# Mutating a nanobody against a Thermomonas hemerythrin domain

The target is a hemerythrin domain-containing protein from Thermomonas.

Target sequence: MPETIYDALRESHEIQRSLCRKLLRAKPGTQDRISLFKQLHTELAAHAAAEERFLYAPVLMHDAGLDSSRHALHEHHEMDELVEDLHKADAEGGQWLAVARKLSEKVHHHLREEEKKFFQVTGKILDDKQKVLAAKKYRKDYARMLAKLRA

Starting nanobody, numbered sequentially along the chain: DVQLVESGGGLVHPGGSLRLSCAASGRTSSIIISGWFRQAPGKDREFVAAIIVDVGFAYYADSVQGRFTISRDNDKNSVYLQMNSLKPEDTAVYYCAATGIDTVRSKRYLDRYWGRGTQVTVSS

Folding the sequences together gives this model.
């Protein structure tokens, strides 16, 4: 069976879950908090950009996918806001962990909702050939975005 | 906001070709995907083709795959639909559509824009 867009996205989702767990375990004020947050931010940004381009955008051209895609984009925006909040927080302060927990909760909620609901909606819109081709385009764009963000 | 204007429709014999154009104006930098829908009399509007504007990747409905080609000219903010091997079943009003992500007061909005449509008639 060829890889579909859902297989590629689930792999990225597991990376995000793992980084969230590591971030919440990192000791206050250590370089680990700064490094793990940078890794999580980079992963979230690269994933969202490639996902928006190769899953959300095509689905947005169909009426059946419009409401779900708007909701998913709104959740991406909410995560962007929490990333900005965490950027502003002092890594040694008590507020940092509180914001990091909110970000992790939002990430997990978003990933669960996508995997349980949004993938089903898009699966009715995209055919099998489109799902396979989107996976290839997603992986190429995700890698390009990672390289850009790490530079 | 974005305004979309279609052109290039007309009457053509079966097996013929037409090229539709869709010129975009206004906040065109917000557009992430543009494409074409069509609506035949008594039928629901249906997807025809779309192109992701910044990378040029195209999607097609099964019914037009191999016969229609969508392309983009970034300098002219225009999207084109080359329609070859036309059939009577392709007779419809063709609508240009675009979806953009716009930022208003630091919030992202998803907007769908439509043109007025252009008639394509394939008849003997």
């Amino acid at each position: 069976m060829p890889e579909t867009i859902y297989d590629a996205l689930r792999e990225s989702h597991e990376i995000q879950r793992s980084l969230c767990r590591k971030l919440l375990r990192a000791k206050p004020g250590t370089q680990d908090r700064i490094s793990l947050f940078k890794q999580l931010h980079t992963e979230l940004a690269a994933h969202a950009a490639a996902e928006e381009r190769f899953l959300y955008a095509p689905v947005l051209m169909h009426d059946a996918g419009l409401d779900s895609s708007r909701h998913a984009l709104h959740e991406h925006h909410e995560m962007d806001e929490l990333v900005e909040d965490l950027h502003k927080a002092d890594a040694e302060g008590g507020q940092w962990l509180a914001v990091a927990r909110k970000l992790s909760e939002k990430v997990h909620h978003h990933l669960r909702e996508e995997e349980k609901k949004f993938f089903q909606v898009t699966g009715k819109i995209l055919d099998d050939k489109q799902k396979v081709l989107a996976a290839k385009k997603y992986r190429k764009d995700y890698a390009r975005m990672l390289a850009k963000l790490r530079a | 906001d974005v305004q979309l204007v279609e052109s290039g429709g007309g009457l053509v014999h079966p097996g013929g070709s037409l090229r539709l154009s869709c010129a975009a104006s206004g906040r065109t930098s917000s557009i992430i995907i543009s494409g074409w829908f069509r609506q035949a009399p008594g039928k629901d509007r249906e997807f025809v083709a779309a192109i992701i504007v910044d990378v040029g990747f195209a999607y097609y409905a099964d019914s037009v795959q191999g016969r229609f080609t969508i392309s983009r000219d970034n300098d002219k903010n225009s999207v084109y639909l080359q329609m070859n091997s036309l059939k009577p079943e392709d007779t419809a009003v063709y609508y240009c559509a675009a979806t953009g992500i716009d930022t208003v007061r630091s919030k992202r909005y998803l907007d769908r824009y439509w043109g007025r449509g252009t008639q394509v008639t394939v008849s003997s």

Nothing here is measured in a lab: every structure and every effect is a computer prediction.

## 1. I52R/F57V/I101A/S106K

In the binder's CDR2, I52 rests on target R53 and F54, and F57 on target F54, L133 and K137. In CDR3, I101 meets target L73 and S106 grazes target H77. Do these mutations make a better binder?

Prediction: No, a far worse one. The mutant cannot be placed reliably on the target. Adding charge to a hydrophobic contact while shrinking two others is a plausible cause.

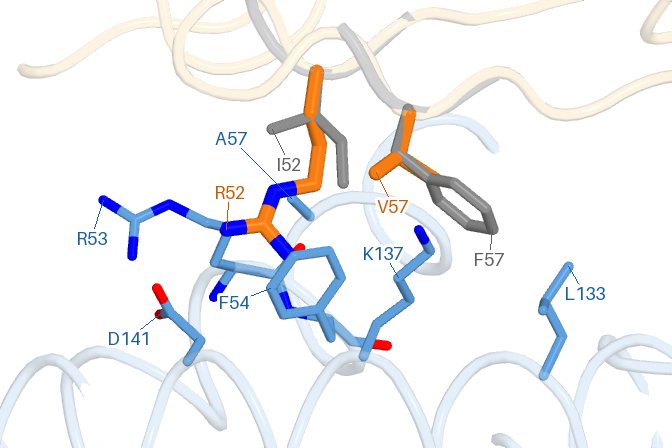
I52R/F57V overlaid on the parent's pose near target R53, F54, L133 and K137, with old side chains gray, new ones orange and target residues blue. Dashes in these pictures mark polar contacts in a single prediction; the text goes by what most predictions agree on, which may be fewer bonds.

## 2. S34I/G35M/V55T/S106T

The binder's CDR1 residues S34 and G35 brush target M61, while V55 leans on target R53 and S106 skims target H77. What is the verdict on this set?

Prediction: Strongly detrimental. No convincing complex forms. Two bulkier side chains may crowd the space around target M61, though the four effects cannot be separated.

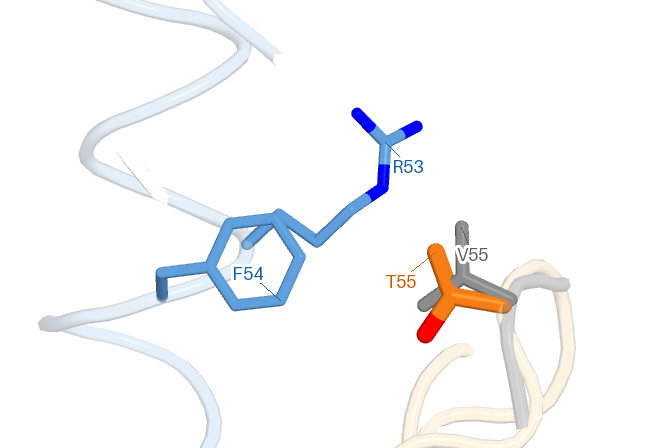
V55T overlaid on the parent's pose, beside target R53 and F54.

## 3. I32L/I33V/I101K/K107Y

In the binder's CDR1, I32 grazes target A57 and L60, and I33 sits against target A57 and M61. In CDR3, I101 contacts target L73 and K107 just reaches target H77. Are these mutations likely to strengthen binding?

Prediction: Yes, likely, and this mutant becomes the parent, the base for further mutations. K101 keeps the contact with target L73 and adds a salt bridge to E52. L32 settles against target E52 and A57, V33 adds target L60, and Y107 meets target H74. Lysine probably suits its site by offering both a greasy stem and a positive tip, although binder R108 loses its bridges to target E52 and D80.

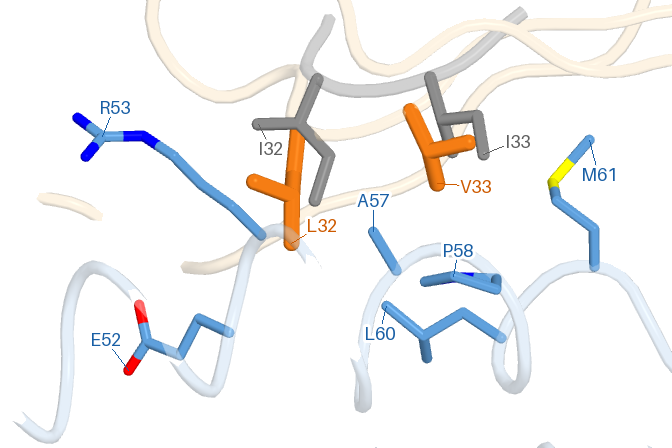
I32L/I33V with target E52, A57, L60 and M61.

## 4. T99V/Y109G

In the binder's CDR3, T99 lies against target L60 and Y109 lightly touches target R70. True or false: compared with the parent, this pair changes binding very little.

Prediction: False; binding improves, and this is the new parent. V99 still contacts target L60, while G109 has no lasting partner. Swapping threonine's hydroxyl for a methyl plausibly suits the leucine, but glycine may also help the loop bend.

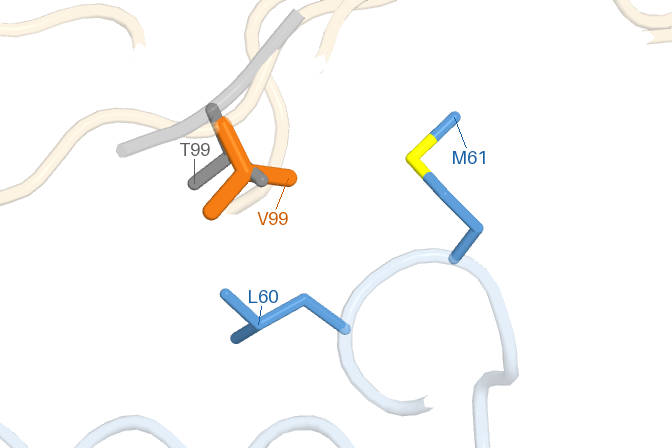
T99V beside target L60 and M61.

## 5. S34L/R112M

Binder S34 brushes target M61, and R112, in CDR3, forms a salt bridge with target D63. Does S34L/R112M make a better binder?

Prediction: No, a much worse one. The binder shifts, L34 makes no stable contact, and M112 only grazes target M61. Neutral methionine cannot replace the salt bridge, which probably explains part of the drop.

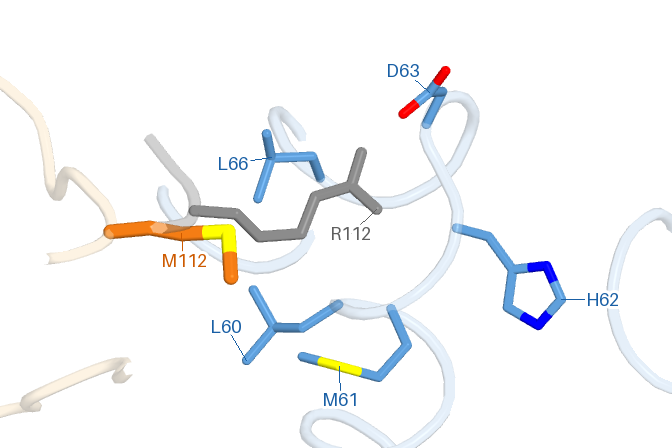
R112M among target L60, M61, D63 and L66.

## 6. V33T/F57V/Y59F/R112P

Binder V33 contacts target A57 and M61, and F57 covers target F54, L133 and K137. Y59 in CDR2 rests on target P58, and R112 pairs with target D63. What is the verdict?

Prediction: Severely detrimental. No dependable binding position emerges. Proline removes the charge that target D63 pairs with and constrains the backbone, and losing the ring of binder F57 may compound the damage.

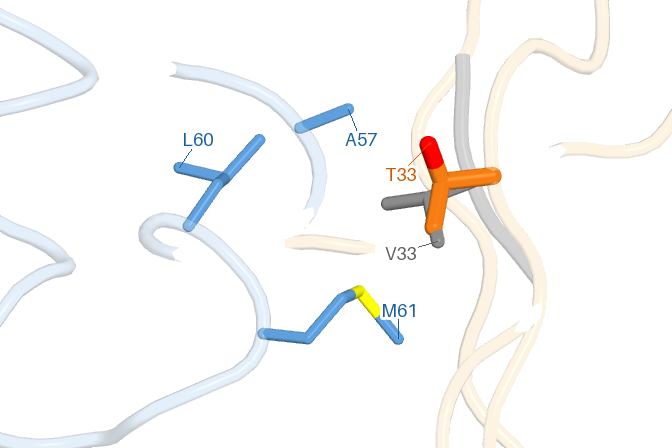
V33T near target A57, L60 and M61.

## 7. Y59M/V104T/Y107H/R112H

Binder Y59 contacts target P58. In CDR3, V104 has no regular partner, Y107 skims target R70 and H74, and R112 bridges to target D63. Is this combination likely to strengthen binding?

Prediction: No, it probably weakens it greatly. The mutant's placement is too uncertain to read contacts from. Histidine is shorter than arginine and mostly uncharged, so it is probably a poor partner for target D63.

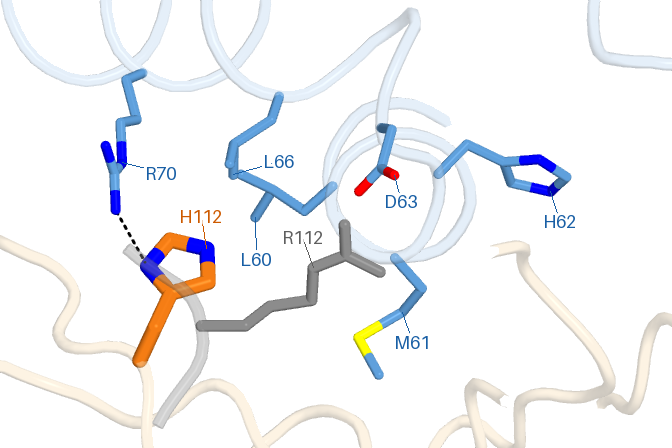
R112H with target M61, D63, L66 and R70.

## 8. V55L/D102S

Binder V55, in CDR2, nestles against target R53 and F54, while D102 in CDR3 has no consistent contact. True or false: these mutations leave binding about the same.

Prediction: False; binding deteriorates sharply. The binder moves, L55 meets target K137 instead, and binder I52 comes away from target R53 and F54. Leucine may be too long for valine's niche, though D102S could contribute.

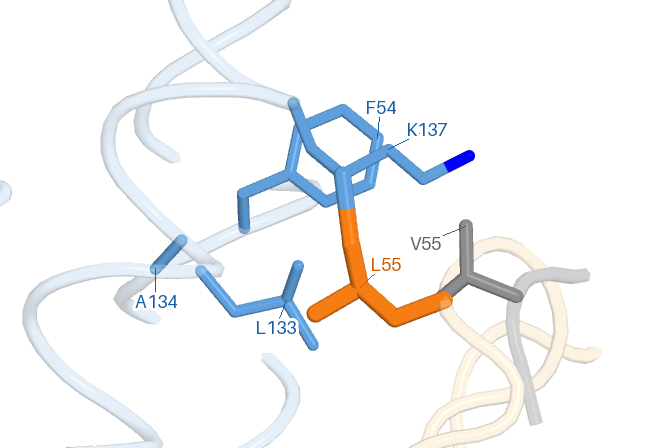
V55L near target F54, L133 and K137, with the parent overlaid on the new pose.

## 9. L32V/K101R

Binder L32 rests on target A57, and K101 forms a salt bridge with target E52. Do these two conservative swaps make a better binder?

Prediction: No, a far worse one. R101 keeps the bridge, but V32 only grazes target R53 and A57, and the binder repositions. Valine may lack the reach, or arginine may need a different geometry to make the same pairing.

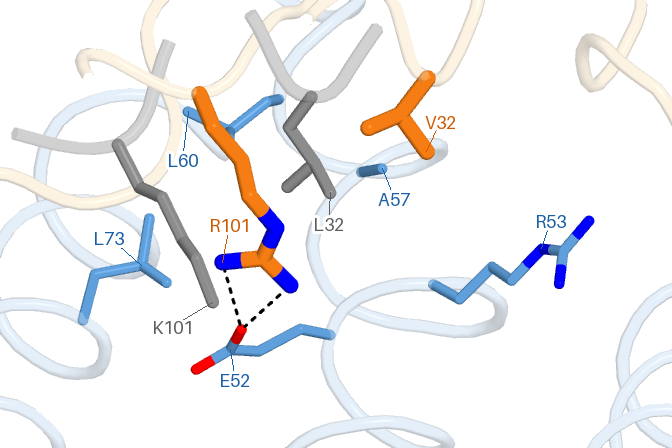
L32V/K101R with target E52, R53, A57 and L73.

## 10. K101D/Y107G

Binder K101 pairs with target E52, and Y107 sits at the edge of target R70 and H74. What is the verdict on K101D/Y107G?

Prediction: Highly detrimental. Neither new residue holds a contact, and the pose changes. Aspartate puts a negative charge where a positive one faced target E52, so repulsion is a likely contributor.

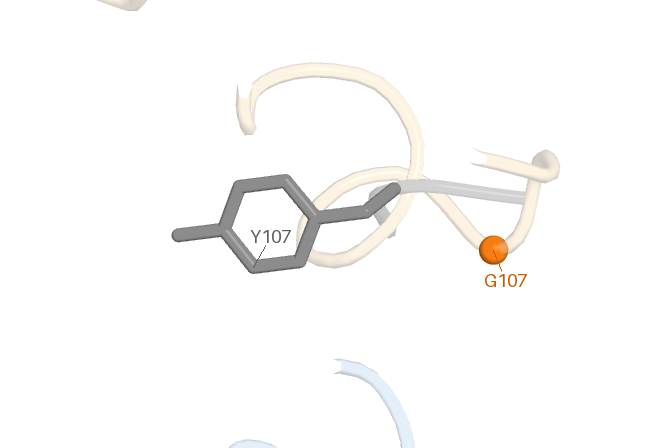
Y107G with the parent overlaid on the new pose and no target residue near enough to show.

## 11. G35Y/F57L/R105K/R108W

Binder G35 brushes target M61, and F57 lies across target F54, L133 and K137. In CDR3, R105 leans on target H77 and R108 has no stable partner. Is this set likely to strengthen binding?

Prediction: No, it probably weakens it a great deal. Y35 reaches target L60 and M61, but binder V33 loses M61 and L32 loses target A57. L57 only skims target F54 and K137, and K105 and W108 hold no contacts. Tyrosine may displace its CDR1 neighbors, while leucine seems to cover less than the ring it replaces.

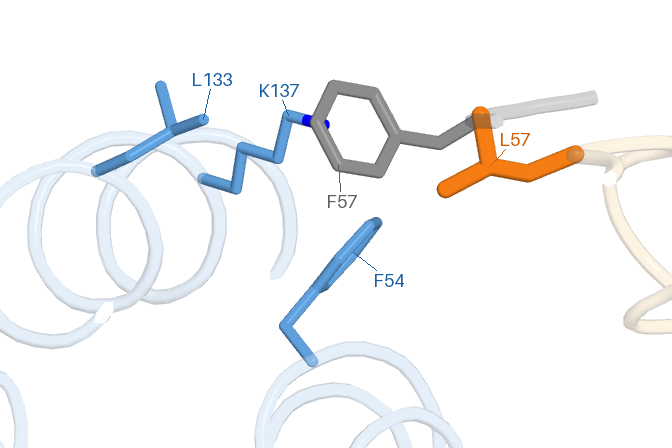
F57L beside target F54, L133 and K137.

## 12. S34A/R112L

Binder S34 is in faint contact with target M61, and R112 bridges to target D63. True or false: this pair makes little difference to binding.

Prediction: False; binding falls steeply. The binder shifts, with A34 and L112 each just grazing target M61. Since alanine adds no bulk, the lost salt bridge is the likelier cause.

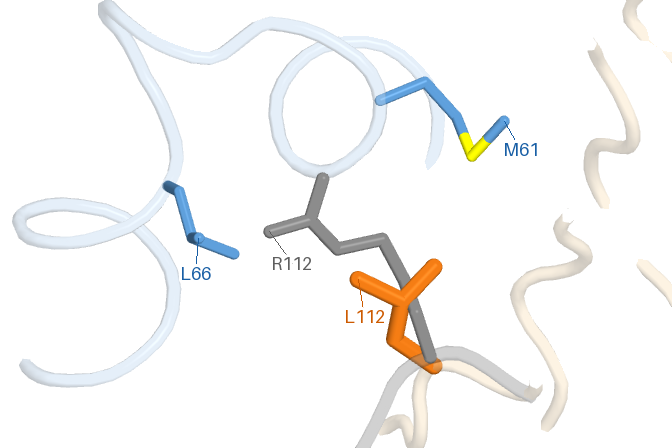
R112L near target M61 and L66, with the parent overlaid on the new pose.

## 13. L32G/V33D

Binder L32 and V33 both sit on target A57, and V33 also contacts target M61. Does this CDR1 pair make a better binder?

Prediction: No, a much worse one. The mutant finds no reliable place on the target. Glycine removes a hydrophobic side chain and aspartate brings charge to a nonpolar patch, both probably costly.

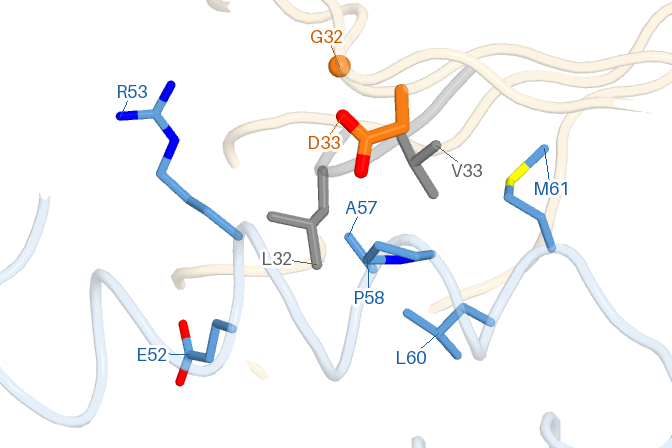
L32G/V33D with target A57, P58, L60 and M61.

## 14. I52N/R105G

Binder I52 presses against target R53, F54 and A57, and R105 against target H77. What is the verdict here?

Prediction: Detrimental, though less drastically than the earlier losses. N52 keeps only a light touch on target R53 and F54, and G105 has no lasting contact. Polar asparagine probably suits the target's aromatic ring less well, and the missing arginine may matter too.

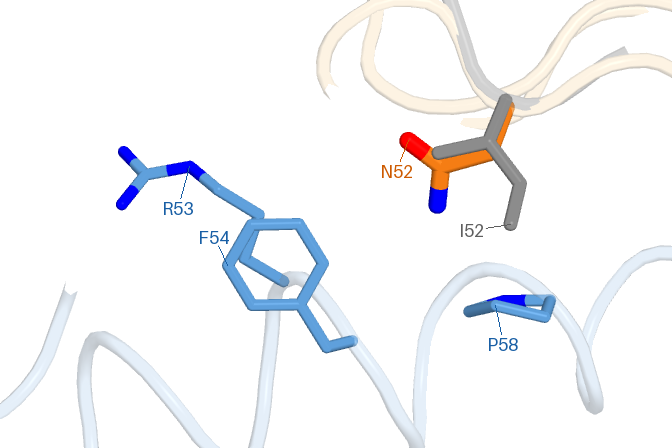
I52N near target R53, F54 and P58, with the parent overlaid on the new pose.

## 15. V33M/D111Y

Binder V33 contacts target A57 and M61, while D111 in CDR3 forms a salt bridge with target R70. Is V33M/D111Y likely to strengthen binding?

Prediction: Yes, by a large margin, and this mutant becomes the parent. M33 spans target A57, P58 and M61, and Y111 lies against target R70 and L73. Binder V99 also gains target A57 and M61, while a few CDR2 contacts lapse. A flexible methionine and a broad ring seem to bury enough surface to outweigh the lost bridge, but neither can take the credit alone.

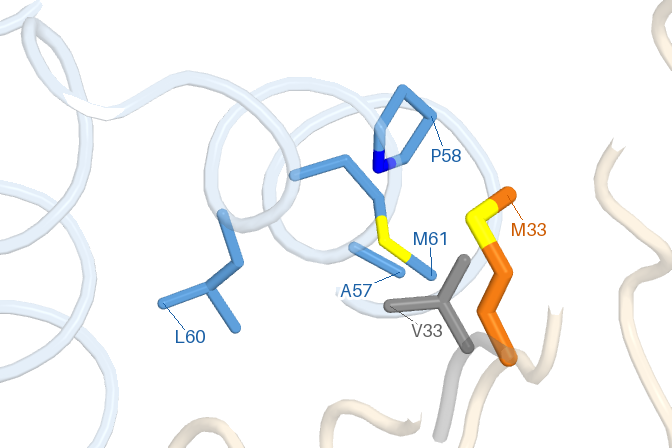
V33M with target A57, P58, L60 and M61.

## 16. G35I/R108L

Binder G35 just reaches target M61, and R108 skims target H74. True or false: compared with the parent, binding hardly changes.

Prediction: False; it deteriorates badly. Neither new side chain keeps a contact, and the binder moves. L32 loses target E52 and A57, and M33 loses target P58. Bulk at binder position 35 may disturb how CDR1 sits.

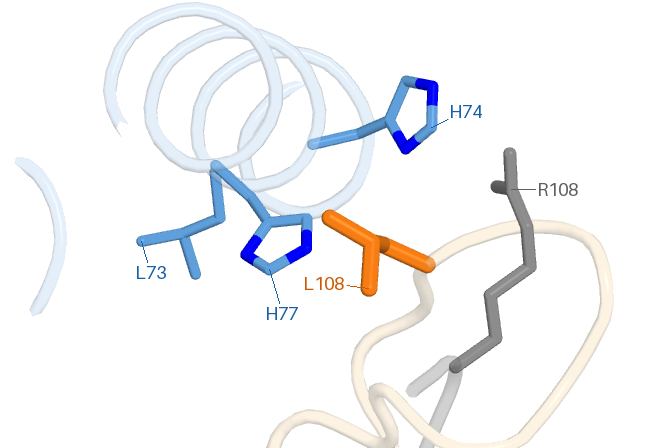
R108L near target L73, H74 and H77.

## 17. G35D/V55Y/G100L/R112V

Binder G35 brushes target M61, V55 rests on target R53, and G100 in CDR3 grazes target L60 and L73. R112 now bridges to target D63, lies against L66 and hydrogen-bonds to the backbone of L60 and M61. Does this set make a better binder?

Prediction: No, a far worse one. No trustworthy complex emerges. Valine can make none of arginine's polar side-chain contacts, and the three enlarged residues may add crowding.

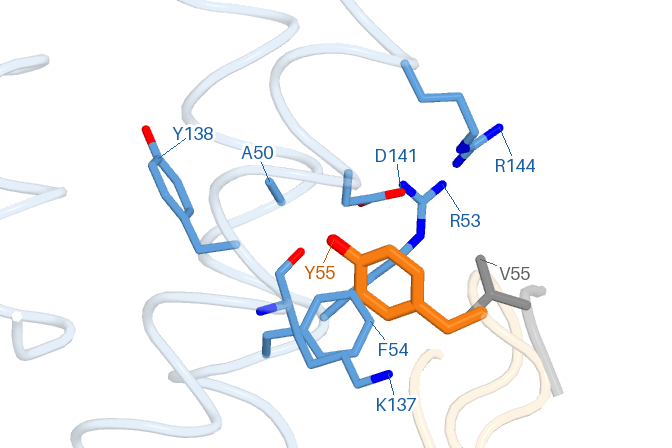
V55Y overlaid on the parent's pose, near target R53, F54, K137 and D141.

## 18. V99I/S106F

Binder V99 fits against target A57, L60 and M61, and S106 makes a backbone hydrogen bond to target E81. What is the verdict on V99I/S106F?

Prediction: Strongly detrimental. I99 keeps target L60 and M61 but not A57, and F106 has no stable contact. Binder Y111 also lifts off target R70 and L73, suggesting that one or both larger residues rearrange CDR3.

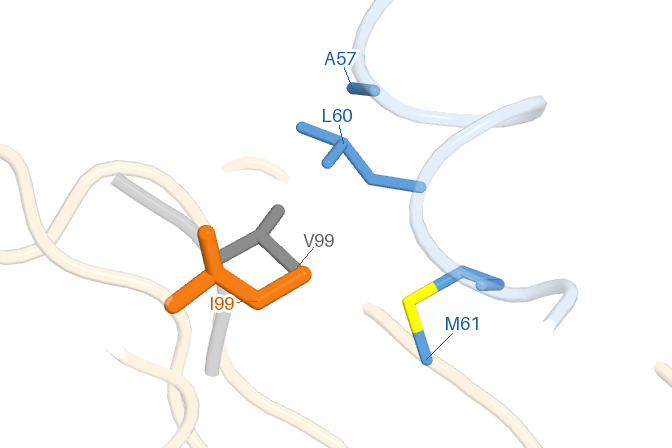
V99I beside target A57, L60 and M61.

## The best design

Mutant 15 is the best overall and is predicted to bind far better than the start. It carries I32L/I33M/T99V/I101K/K107Y/Y109G/D111Y, accumulated through mutants 3, 4 and 15.

Final sequence: DVQLVESGGGLVHPGGSLRLSCAASGRTSSILMSGWFRQAPGKDREFVAAIIVDVGFAYYADSVQGRFTISRDNDKNSVYLQMNSLKPEDTAVYYCAAVGKDTVRSYRGLYRYWGRGTQVTVSS

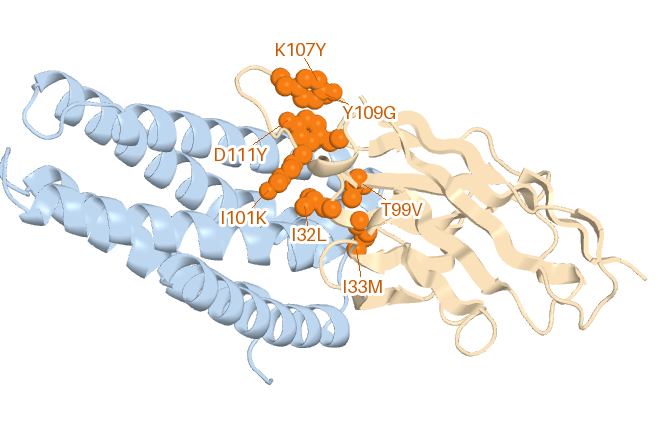
The final complex, with the target pale blue, the binder pale orange and side chains that differ from the start as orange spheres.

## What this target wants from a binder

Every mutant combines mutations, so preferences at single positions are inferences. The predictions favor close hydrophobic cover over target A57, P58, L60 and M61, supplied by binder L32, M33, V99 and framework F37. Nearby, they favor keeping binder I52 and V55 aliphatic and F57 aromatic, against target R53, F54 and K137.

Around this core, they favor two positive residues on the binder: lysine at 101 for target E52, and arginine at 112 for target D63 and the adjacent backbone. Not every salt bridge is needed, since the best design trades one at binder position 111 for a tyrosine on target R70 and L73. In the final model, binder D54 also pairs with target R53, and binder residues 102 and 104 to 106 reach target H77, E81 and D85.

The predictions disfavor mutants that replace binder R112, enlarge G35, shorten L32 or put an acid at 33 or 101. Even mild swaps such as V55L, V99I and K101R appear in mutants with large predicted losses, so shape seems to matter alongside chemistry.